# Shaping a Minibinder Against a Grass PHD Zinc Finger Protein

The surface this binder covered was mostly loop, with an acidic stretch studded with aromatic and aliphatic side chains, a glycine-proline turn, and a neighboring patch bearing arginines. It belonged to a histone-lysine N-methyltransferase NSD-like PHD zinc finger domain-containing protein from the PACMAD clade of grasses. All structures and binding effects described here were computed, and none was measured.

Target sequence: MEGGGGGGESPNGVVIDPVGLRGEDYDFDAELNDVVCALCGDGGDLLCCEGPCLRSFHATRASGHPSGCRSLGFTEAQVEAMQNFICHSCRNRQHRCASCGIRGSSGVGNHPQVFRCNHETCGRFYHASCISAELHPGDPAEAGRCRVRVAAGRPFWCRRPHRPRMGGIFY

Starting binder, 75 residues: QDFFDNLGGLDREFRNVLRKLILRAPPEDQEALFREYLRRNGRDDEESFQEYWQIFLEYREQYYEEFGWDPRWYQ

Modelled complex:
Amino acid sequence: MEGGGGGGESPNGVVIDPVGLRGEDYDFDAELNDVVCALCGDGGDLLCCEGPCLRSFHATRASGHPSGCRSLGFTEAQVEAMQNFICHSCRNRQHRCASCGIRGSSGVGNHPQVFRCNHETCGRFYHASCISAELHPGDPAEAGRCRVRVAAGRPFWCRRPHRPRMGGIFY
Amino acid sequence: QDFFDNLGGLDREFRNVLRKLILRAPPEDQEALFREYLRRNGRDDEESFQEYWQIFLEYREQYYEEFGWDPRWYQ
Repeated sequence: MEGGGGGGESPNGVVIDPVGLRGEDYDFDAELNDVVCALCGDGGDLLCCEGPCLRSFHATRASGHPSGCRSLGFTEAQVEAMQNFICHSCRNRQHRCASCGIRGSSGVGNHPQVFRCNHETCGRFYHASCISAELHPGDPAEAGRCRVRVAAGRPFWCRRPHRPRMGGIFY
Repeated sequence: QDFFDNLGGLDREFRNVLRKLILRAPPEDQEALFREYLRRNGRDDEESFQEYWQIFLEYREQYYEEFGWDPRWYQ
């Protein structure tokens, strides 16, 4: 029954599968957070940020050592004492735009400057102008309309790869 | 911190399912998906659903407040 579910591809080229959202094939065990460290790109023993960025990190020097990762610098005792971990960006509602690299505020009540991609496996944030230019290259009129929609909080789906392990190489 | 102090007793695997629904599923589908999760874990009676659904709603509200993100607020 596809007519009510709104299936099909989004404007950003990502295929959204409404059948998976009907519950029968939903994978509640799939990894939610990135499976590679946001600092170095290697896997291993990772501490997951419970905020919306979905990033994971080598928490300690020991966990980062095989990869040469500087890690977050926690001790093992600090990690063991945590019930949960929320990274600095999520705690402060300040995220780096995936397009331009400049940090912006996010979230309601902060006059948000960056907005989260609506793809379920993506934790990237973008300035409205940045994502609009990426979605509509060479089309300033449509990019302008897109920017207005994104700045108003309308959902968007970015075109970046949505699993860091896609192909096993960082992009 | 006060967010997880209030709900910090929730099992981590359960919290991961809640986060997955909040971040990966459209709001209109979250109830049906949560019922399916509970059904797969042997909790398919309405009384269990109502109990755990209130926990989900509280977690969802606090998650949105903690991180300042709620697509419903921009719609």

The binder had three helices. At each step, a script made three swaps in the incumbent, the best design so far, and the variant was compared with it. Swapped residues always belong to the binder, and because they changed together, their individual effects can only be inferred.

## Three helices against the target's loops

The first step put valine in place of Ala25, lysine in place of Arg40 and methionine in place of Phe67, for a predicted loss. Arg40 had hydrogen-bonded to the target's backbone at Gly23, Glu24 and Tyr26, whereas lysine only leaned on the target's Arg22. Phe67 had nestled among the target's Gly51, Pro52, Ile86 and Cys90. As the binder shifted, methionine kept just Pro52 from that group and reached the target's Arg116.

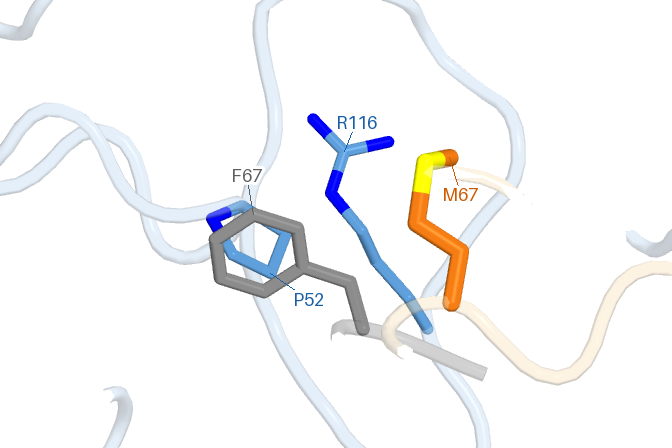
Methionine in place of Phe67 near the target's Pro52 and Arg116, with the old binder laid onto the new pose; in close-ups, old side chains are gray, new ones orange and target residues blue. The close-ups each come from a single predicted structure, whose polar contacts are dashed; only those that persist from model to model count as bonds in the text.

Leucine in place of Phe4, with lysine in place of both Arg24 and Leu33, was predicted to be harmless, and the incumbent stayed. Leucine gave up most of the ring's contact with the target's Glu50, Asn84 and Ile86. Lys24 found backbone hydrogen bonds at the target's His119 and Cys122, perhaps compensating, although it sat near the like charge of the target's Arg116.

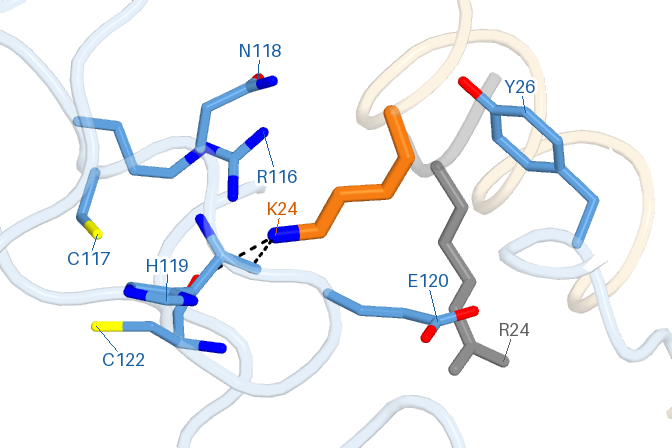
Lysine in place of Arg24, with the target's Arg116, His119, Glu120 and Cys122.

Next came lysine in place of Arg19, aspartate in place of Leu23 and tryptophan in place of Tyr37, a large predicted loss. The variant could not be placed reliably on the target. Arg19 had lain against the target's Leu32 and Glu50 and hydrogen-bonded to its Asn33, while Leu23 had covered its Pro52. A carboxylate probably suited that nonpolar spot poorly.

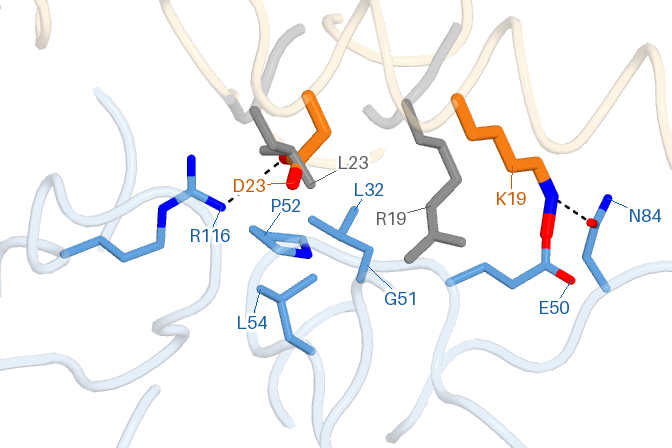
Lysine in place of Arg19 and aspartate in place of Leu23, with the target's Leu32, Glu50 and Pro52.

Asparagine in place of Arg15, valine in place of Tyr59 and glutamate in place of Phe67 were predicted to be severely damaging. No dependable complex emerged. Asparagine could not reproduce Arg15's salt bridge to the target's Glu50, and glutamate brought a charge where a ring had met largely nonpolar residues.

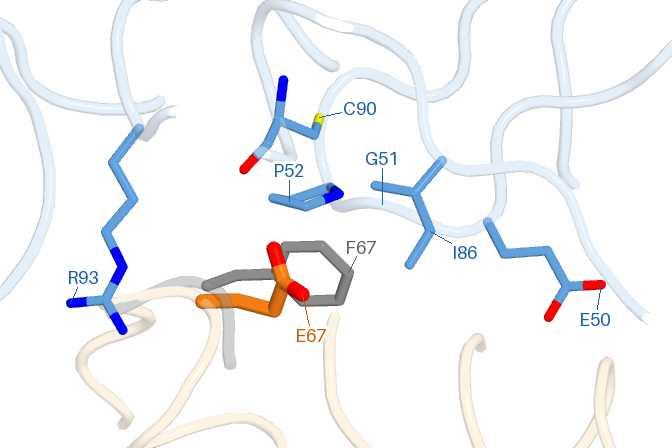
Glutamate in place of Phe67, laid onto the earlier pose, with the target's Gly51, Pro52, Ile86 and Cys90.

## Around the target's Phe28 and Leu32

Arginine in place of Glu13, isoleucine in place of Lys20 and phenylalanine in place of Leu23 brought a predicted gain, and this variant became the incumbent. Isoleucine surrendered lysine's backbone hydrogen bonds but extended its packing from the target's Tyr26 and Phe28 to Ala30 and Leu32. Phe23 added the target's Leu32 and Leu54 to the existing Pro52 contact. Position 13 made no lasting contact either way, so broader hydrophobic coverage seemed the likeliest explanation.

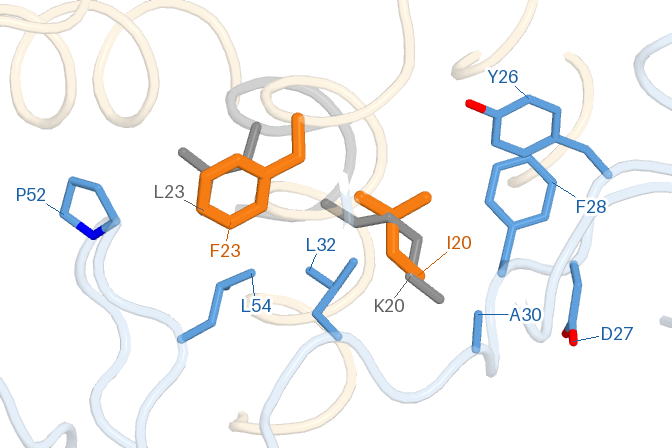
Isoleucine in place of Lys20 and phenylalanine in place of Leu23, with the target's Tyr26, Phe28, Ala30, Leu32, Pro52 and Leu54.

The following step, with arginine in place of Asn16, histidine in place of Arg40 and valine in place of Gln75, was predicted to be harmful. Arg16 traded a backbone hydrogen bond at the target's Ala30 for a salt bridge with its Asp29. The binder moved, however, and histidine engaged only the target's Tyr26, leaving its Glu24 and Phe28 behind.

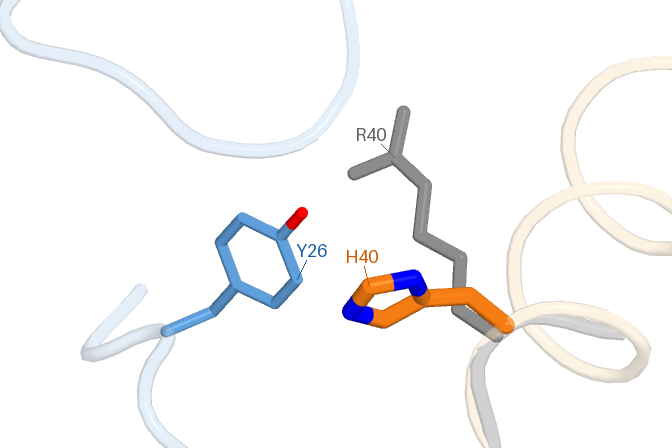
Histidine in place of Arg40 beside the target's Tyr26, with the old binder laid onto the new pose.

A large predicted loss followed from asparagine in place of Arg15, tyrosine in place of Phe23 and tryptophan in place of Ala25. The binder's position became uncertain. Again the charge facing the target's Glu50 was gone, and tyrosine's hydroxyl may have been unwelcome among the target's Leu32, Pro52 and Leu54.

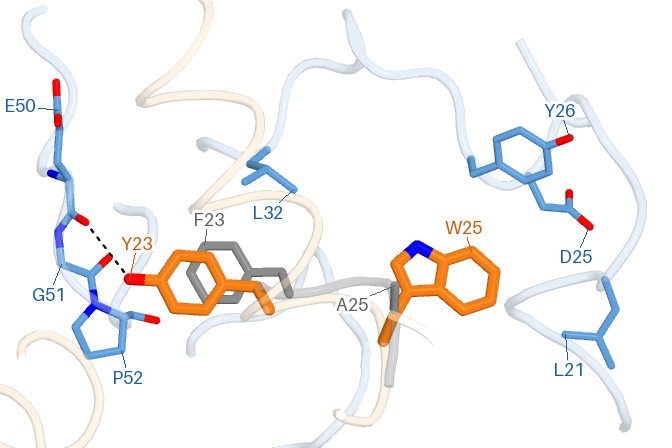
Tyrosine in place of Phe23 and tryptophan in place of Ala25, with the target's Tyr26, Leu32 and Pro52.

## Helix 3 and the target's Pro52 patch

Phenylalanine in place of Glu36, with asparagine in place of both Glu66 and Phe67, was predicted to be damaging. Phe36 settled against the target's Gly23, Glu24 and Phe28, and the shifted helix 3 and its adjoining loop made several new hydrogen bonds. Yet Asn67 abandoned the Pro52 patch for the target's Arg116, and the binder's Phe23 slipped off the target's Leu32 and Leu54. The new bonds apparently did not repay the lost packing.

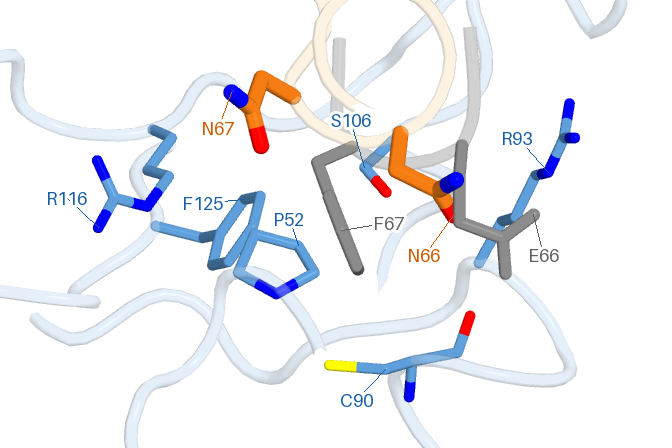
Asparagine in place of Phe67 and Glu66, with the old binder laid onto the new pose, near the target's Pro52, Arg93, Ser106 and Arg116.

Valine in place of Leu10, tyrosine in place of Arg19 and glutamine in place of Arg40 were predicted to be very harmful. The modelled complex was too uncertain to read. Leu10 had held no stable contact, which cast suspicion on the arginines, since both had hydrogen-bonded to the backbone in acidic parts of the target.

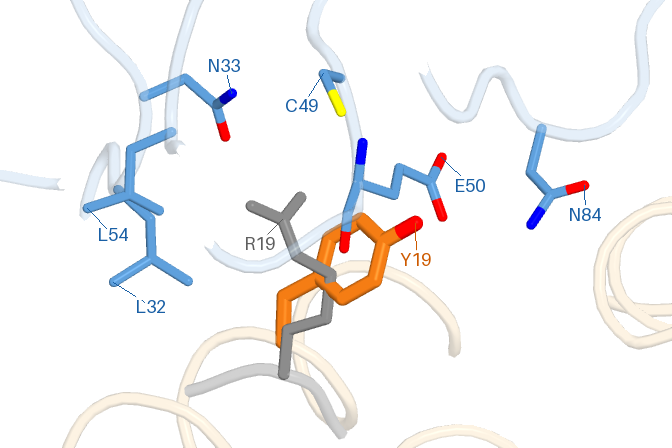
Tyrosine in place of Arg19, laid onto the earlier pose, with the target's Leu32, Asn33 and Glu50.

Valine in place of Arg40, glutamine in place of Phe67 and tryptophan in place of Gly68 were predicted to be tolerated, without displacing the incumbent. Valine lost hold of the target, but in a shifted arrangement Trp68 covered the target's Ile86, and Gln67 moved to its Arg93, Gly107 and Val108. Tryptophan may have supplied some of the packing that phenylalanine had provided, so neither Arg40 nor Phe67 appeared indispensable.

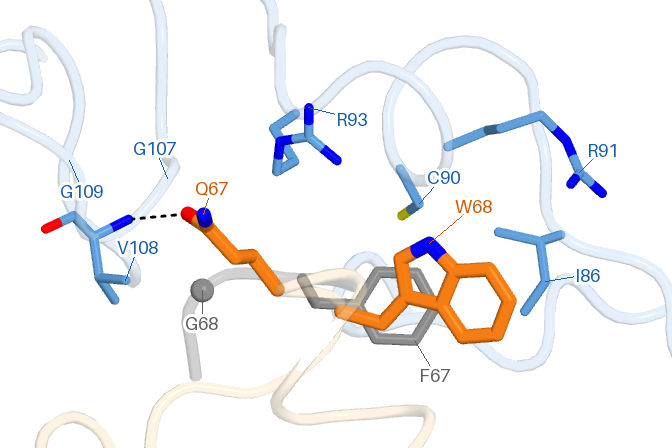
Glutamine in place of Phe67 and tryptophan in place of Gly68, with the target's Ile86, Arg93, Gly107 and Val108.

## The acidic stretch and the target's Glu50

With leucine in place of Ile20, isoleucine in place of Arg40 and tyrosine in place of Phe67, the result was a predicted loss. The binder shifted, and each position held less of the target. Leucine let go of the target's Tyr26, isoleucine retained only its Phe28, and tyrosine kept its Pro52 and Cys90 but not Gly51 or Ile86.

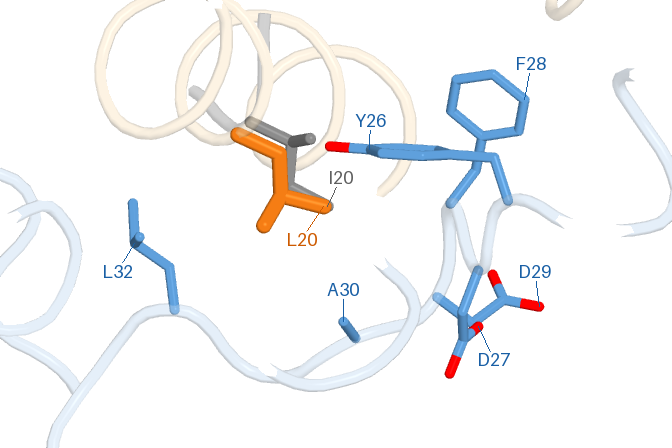
Leucine in place of Ile20, with the target's Tyr26, Phe28, Ala30 and Leu32.

Methionine in place of Asn16, phenylalanine in place of Tyr37 and isoleucine in place of Glu65 were predicted to be harmful. Positions 37 and 65 kept their contacts with the target's Phe28 and Arg93, respectively. The visible casualty, and a plausible cause, was Asn16's hydrogen bond to the target's Ala30 backbone, which methionine did not replace.

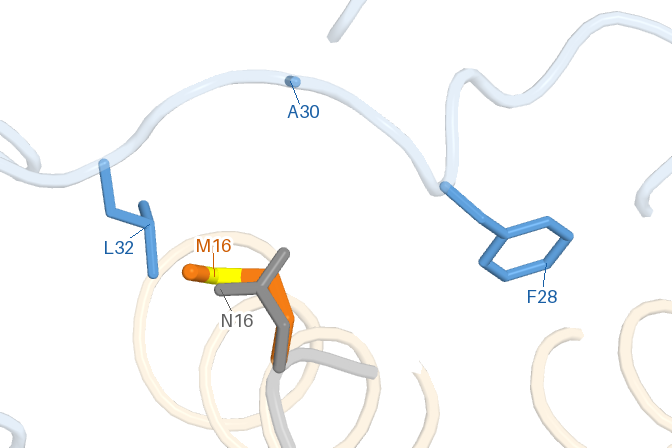
Methionine in place of Asn16, with the target's Phe28, Ala30 and Leu32.

Another step combined methionine in place of Arg40, arginine in place of Tyr63 and tyrosine in place of Phe67, for a heavy predicted loss. No trustworthy binding arrangement was found. Tyr63 had rested on the target's Gly51 and hydrogen-bonded to its Glu50 backbone, so these swaps may have loosened helices 2 and 3 at once.

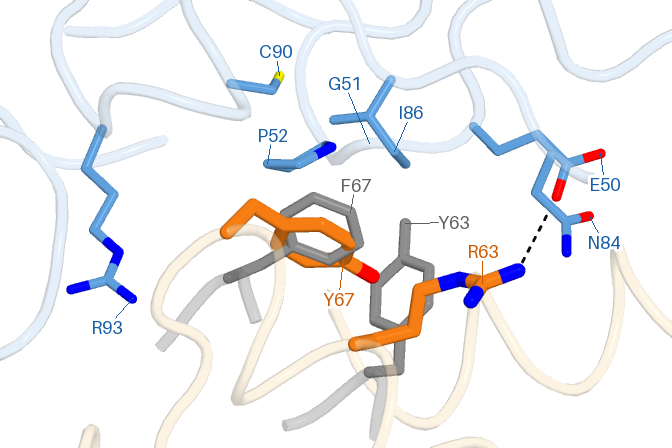
Tyrosine in place of Phe67 and arginine in place of Tyr63, with the target's Glu50, Gly51, Pro52 and Ile86.

Glutamine in place of Arg15, serine in place of Glu36 and isoleucine in place of Arg40 were predicted to be strongly damaging. Glutamine hydrogen-bonded to the target's Asn84 but gave up its Glu50 and Gln83, and isoleucine touched the target's Gly23 and Glu24 without arginine's hydrogen bonds. The binder's Arg12 took over a salt bridge to Glu50, apparently an inadequate substitute.

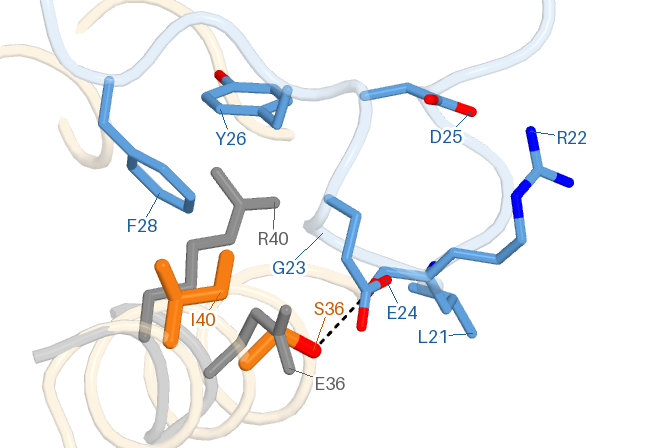
Isoleucine in place of Arg40 and serine in place of Glu36, with the target's Arg22, Gly23 and Glu24.

## The binder's tail and the interface rim

Threonine in place of Glu66, leucine in place of Trp69 and alanine in place of Trp73 were predicted to be advantageous, and the variant took over as incumbent. Thr66 preserved a backbone hydrogen bond to the target's Arg93. Leu69 kept the target's Pro52 but released its Arg116, while Ala73 merely grazed its Asn118, replacing a ring with no persistent partner. The binder's Phe23 also lost the target's Leu54, so the contacts did not explain the gain.

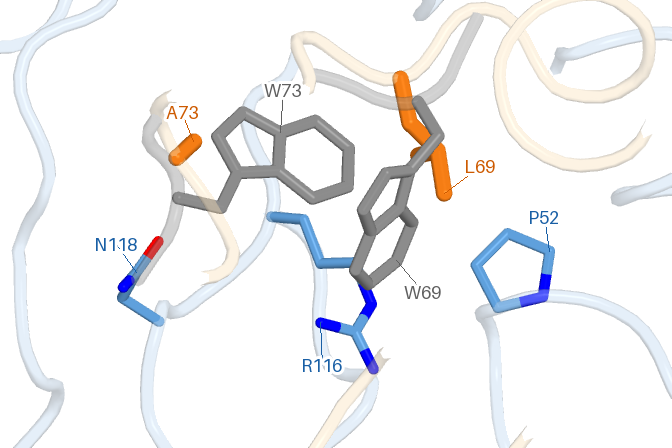
Alanine in place of Trp73 and leucine in place of Trp69, with the target's Pro52, Arg116 and Asn118.

Isoleucine in place of Glu36, arginine in place of Glu65 and serine in place of Thr66 made no clear predicted difference, so the incumbent remained. Position 36 still touched the target's Gly23. Positions 65 and 66 still bonded to the target's Arg93 through their own backbone, which probably explained their indifference to these side chains.

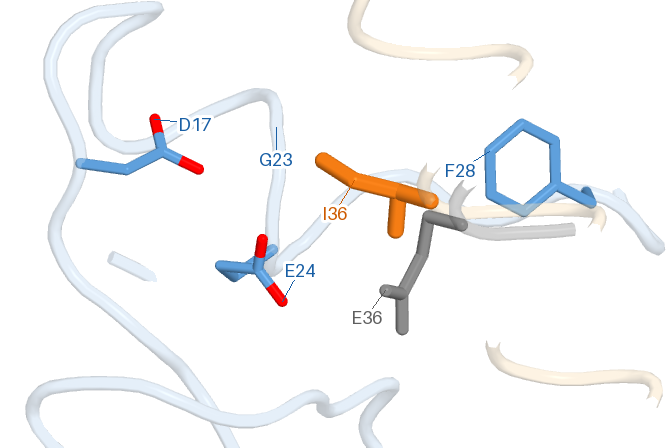
Isoleucine in place of Glu36, with the target's Gly23, Glu24 and Phe28.

Glutamine in place of Arg12, lysine in place of Arg24 and isoleucine in place of Tyr37 were predicted to be harmless, though not enough to replace the incumbent. Lys24 kept the target's Glu120 and exchanged its Leu32 for Phe170. Ile37 still met the target's Phe28 and added its Leu21, perhaps offsetting contacts lost as the binder shifted.

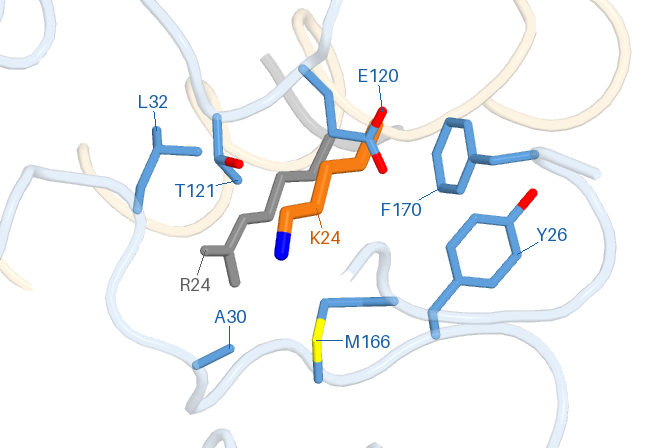
Lysine in place of Arg24, with the target's Leu32, Glu120 and Phe170.

Tryptophan in place of Arg19, glutamine in place of Glu65 and asparagine in place of Asp70 gave a large predicted loss. The binder again lacked a credible placement. Position 65 had accepted arginine and Asp70 had only brushed the target, leaving the removal of Arg19 from the target's Leu32, Asn33 and Glu50 as the main suspect.

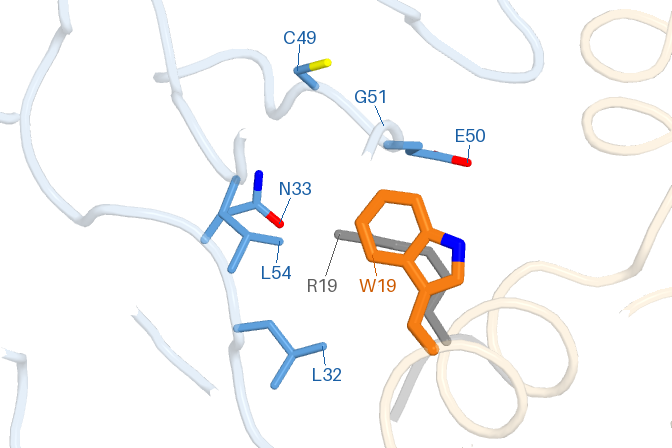
Tryptophan in place of Arg19, with the target's Leu32, Asn33 and Glu50.

## What this target wants from a binder

The best design carried Arg13, Ile20, Phe23, Thr66, Leu69 and Ala73. It was predicted to bind far better than the starting design, with a confidently modelled interface.

Final binder: QDFFDNLGGLDRRFRNVLRILIFRAPPEDQEALFREYLRRNGRDDEESFQEYWQIFLEYREQYYETFGLDPRAYQ

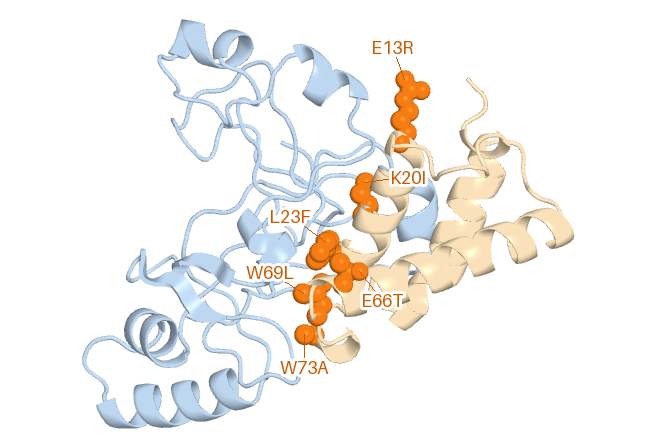
The whole final complex, with the target in pale blue, the binder in pale orange and side chains that differ from the start as orange spheres.

The predictions favored arginine at binder positions 15 and 19, beside the target's Glu50. Every variant lacking either suffered a large predicted loss, even with lysine at 19, although other swaps always came along. They also favored hydrophobic side chains on the same helix, with isoleucine at 20 over the target's Tyr26, Phe28, Ala30 and Leu32, and phenylalanine at 23 against its Pro52.

Around that core, the predictions favored binder Asn16 and Arg40 for hydrogen bonds to the target's backbone, and Tyr63 and Phe67 for covering its Gly51-Pro52 turn. Arg40 and Phe67 were replaced without predicted cost only in a shifted complex that included Trp68. Binder positions 24, 36, 37, 65 and 66 allowed some variety, and the tail did not need tryptophan at 69 or 73. The changes the predictions argued against were removing either arginine near Glu50, putting a charge or hydroxyl at binder position 23, and trading nonpolar packing for hydrogen bonds at the rim.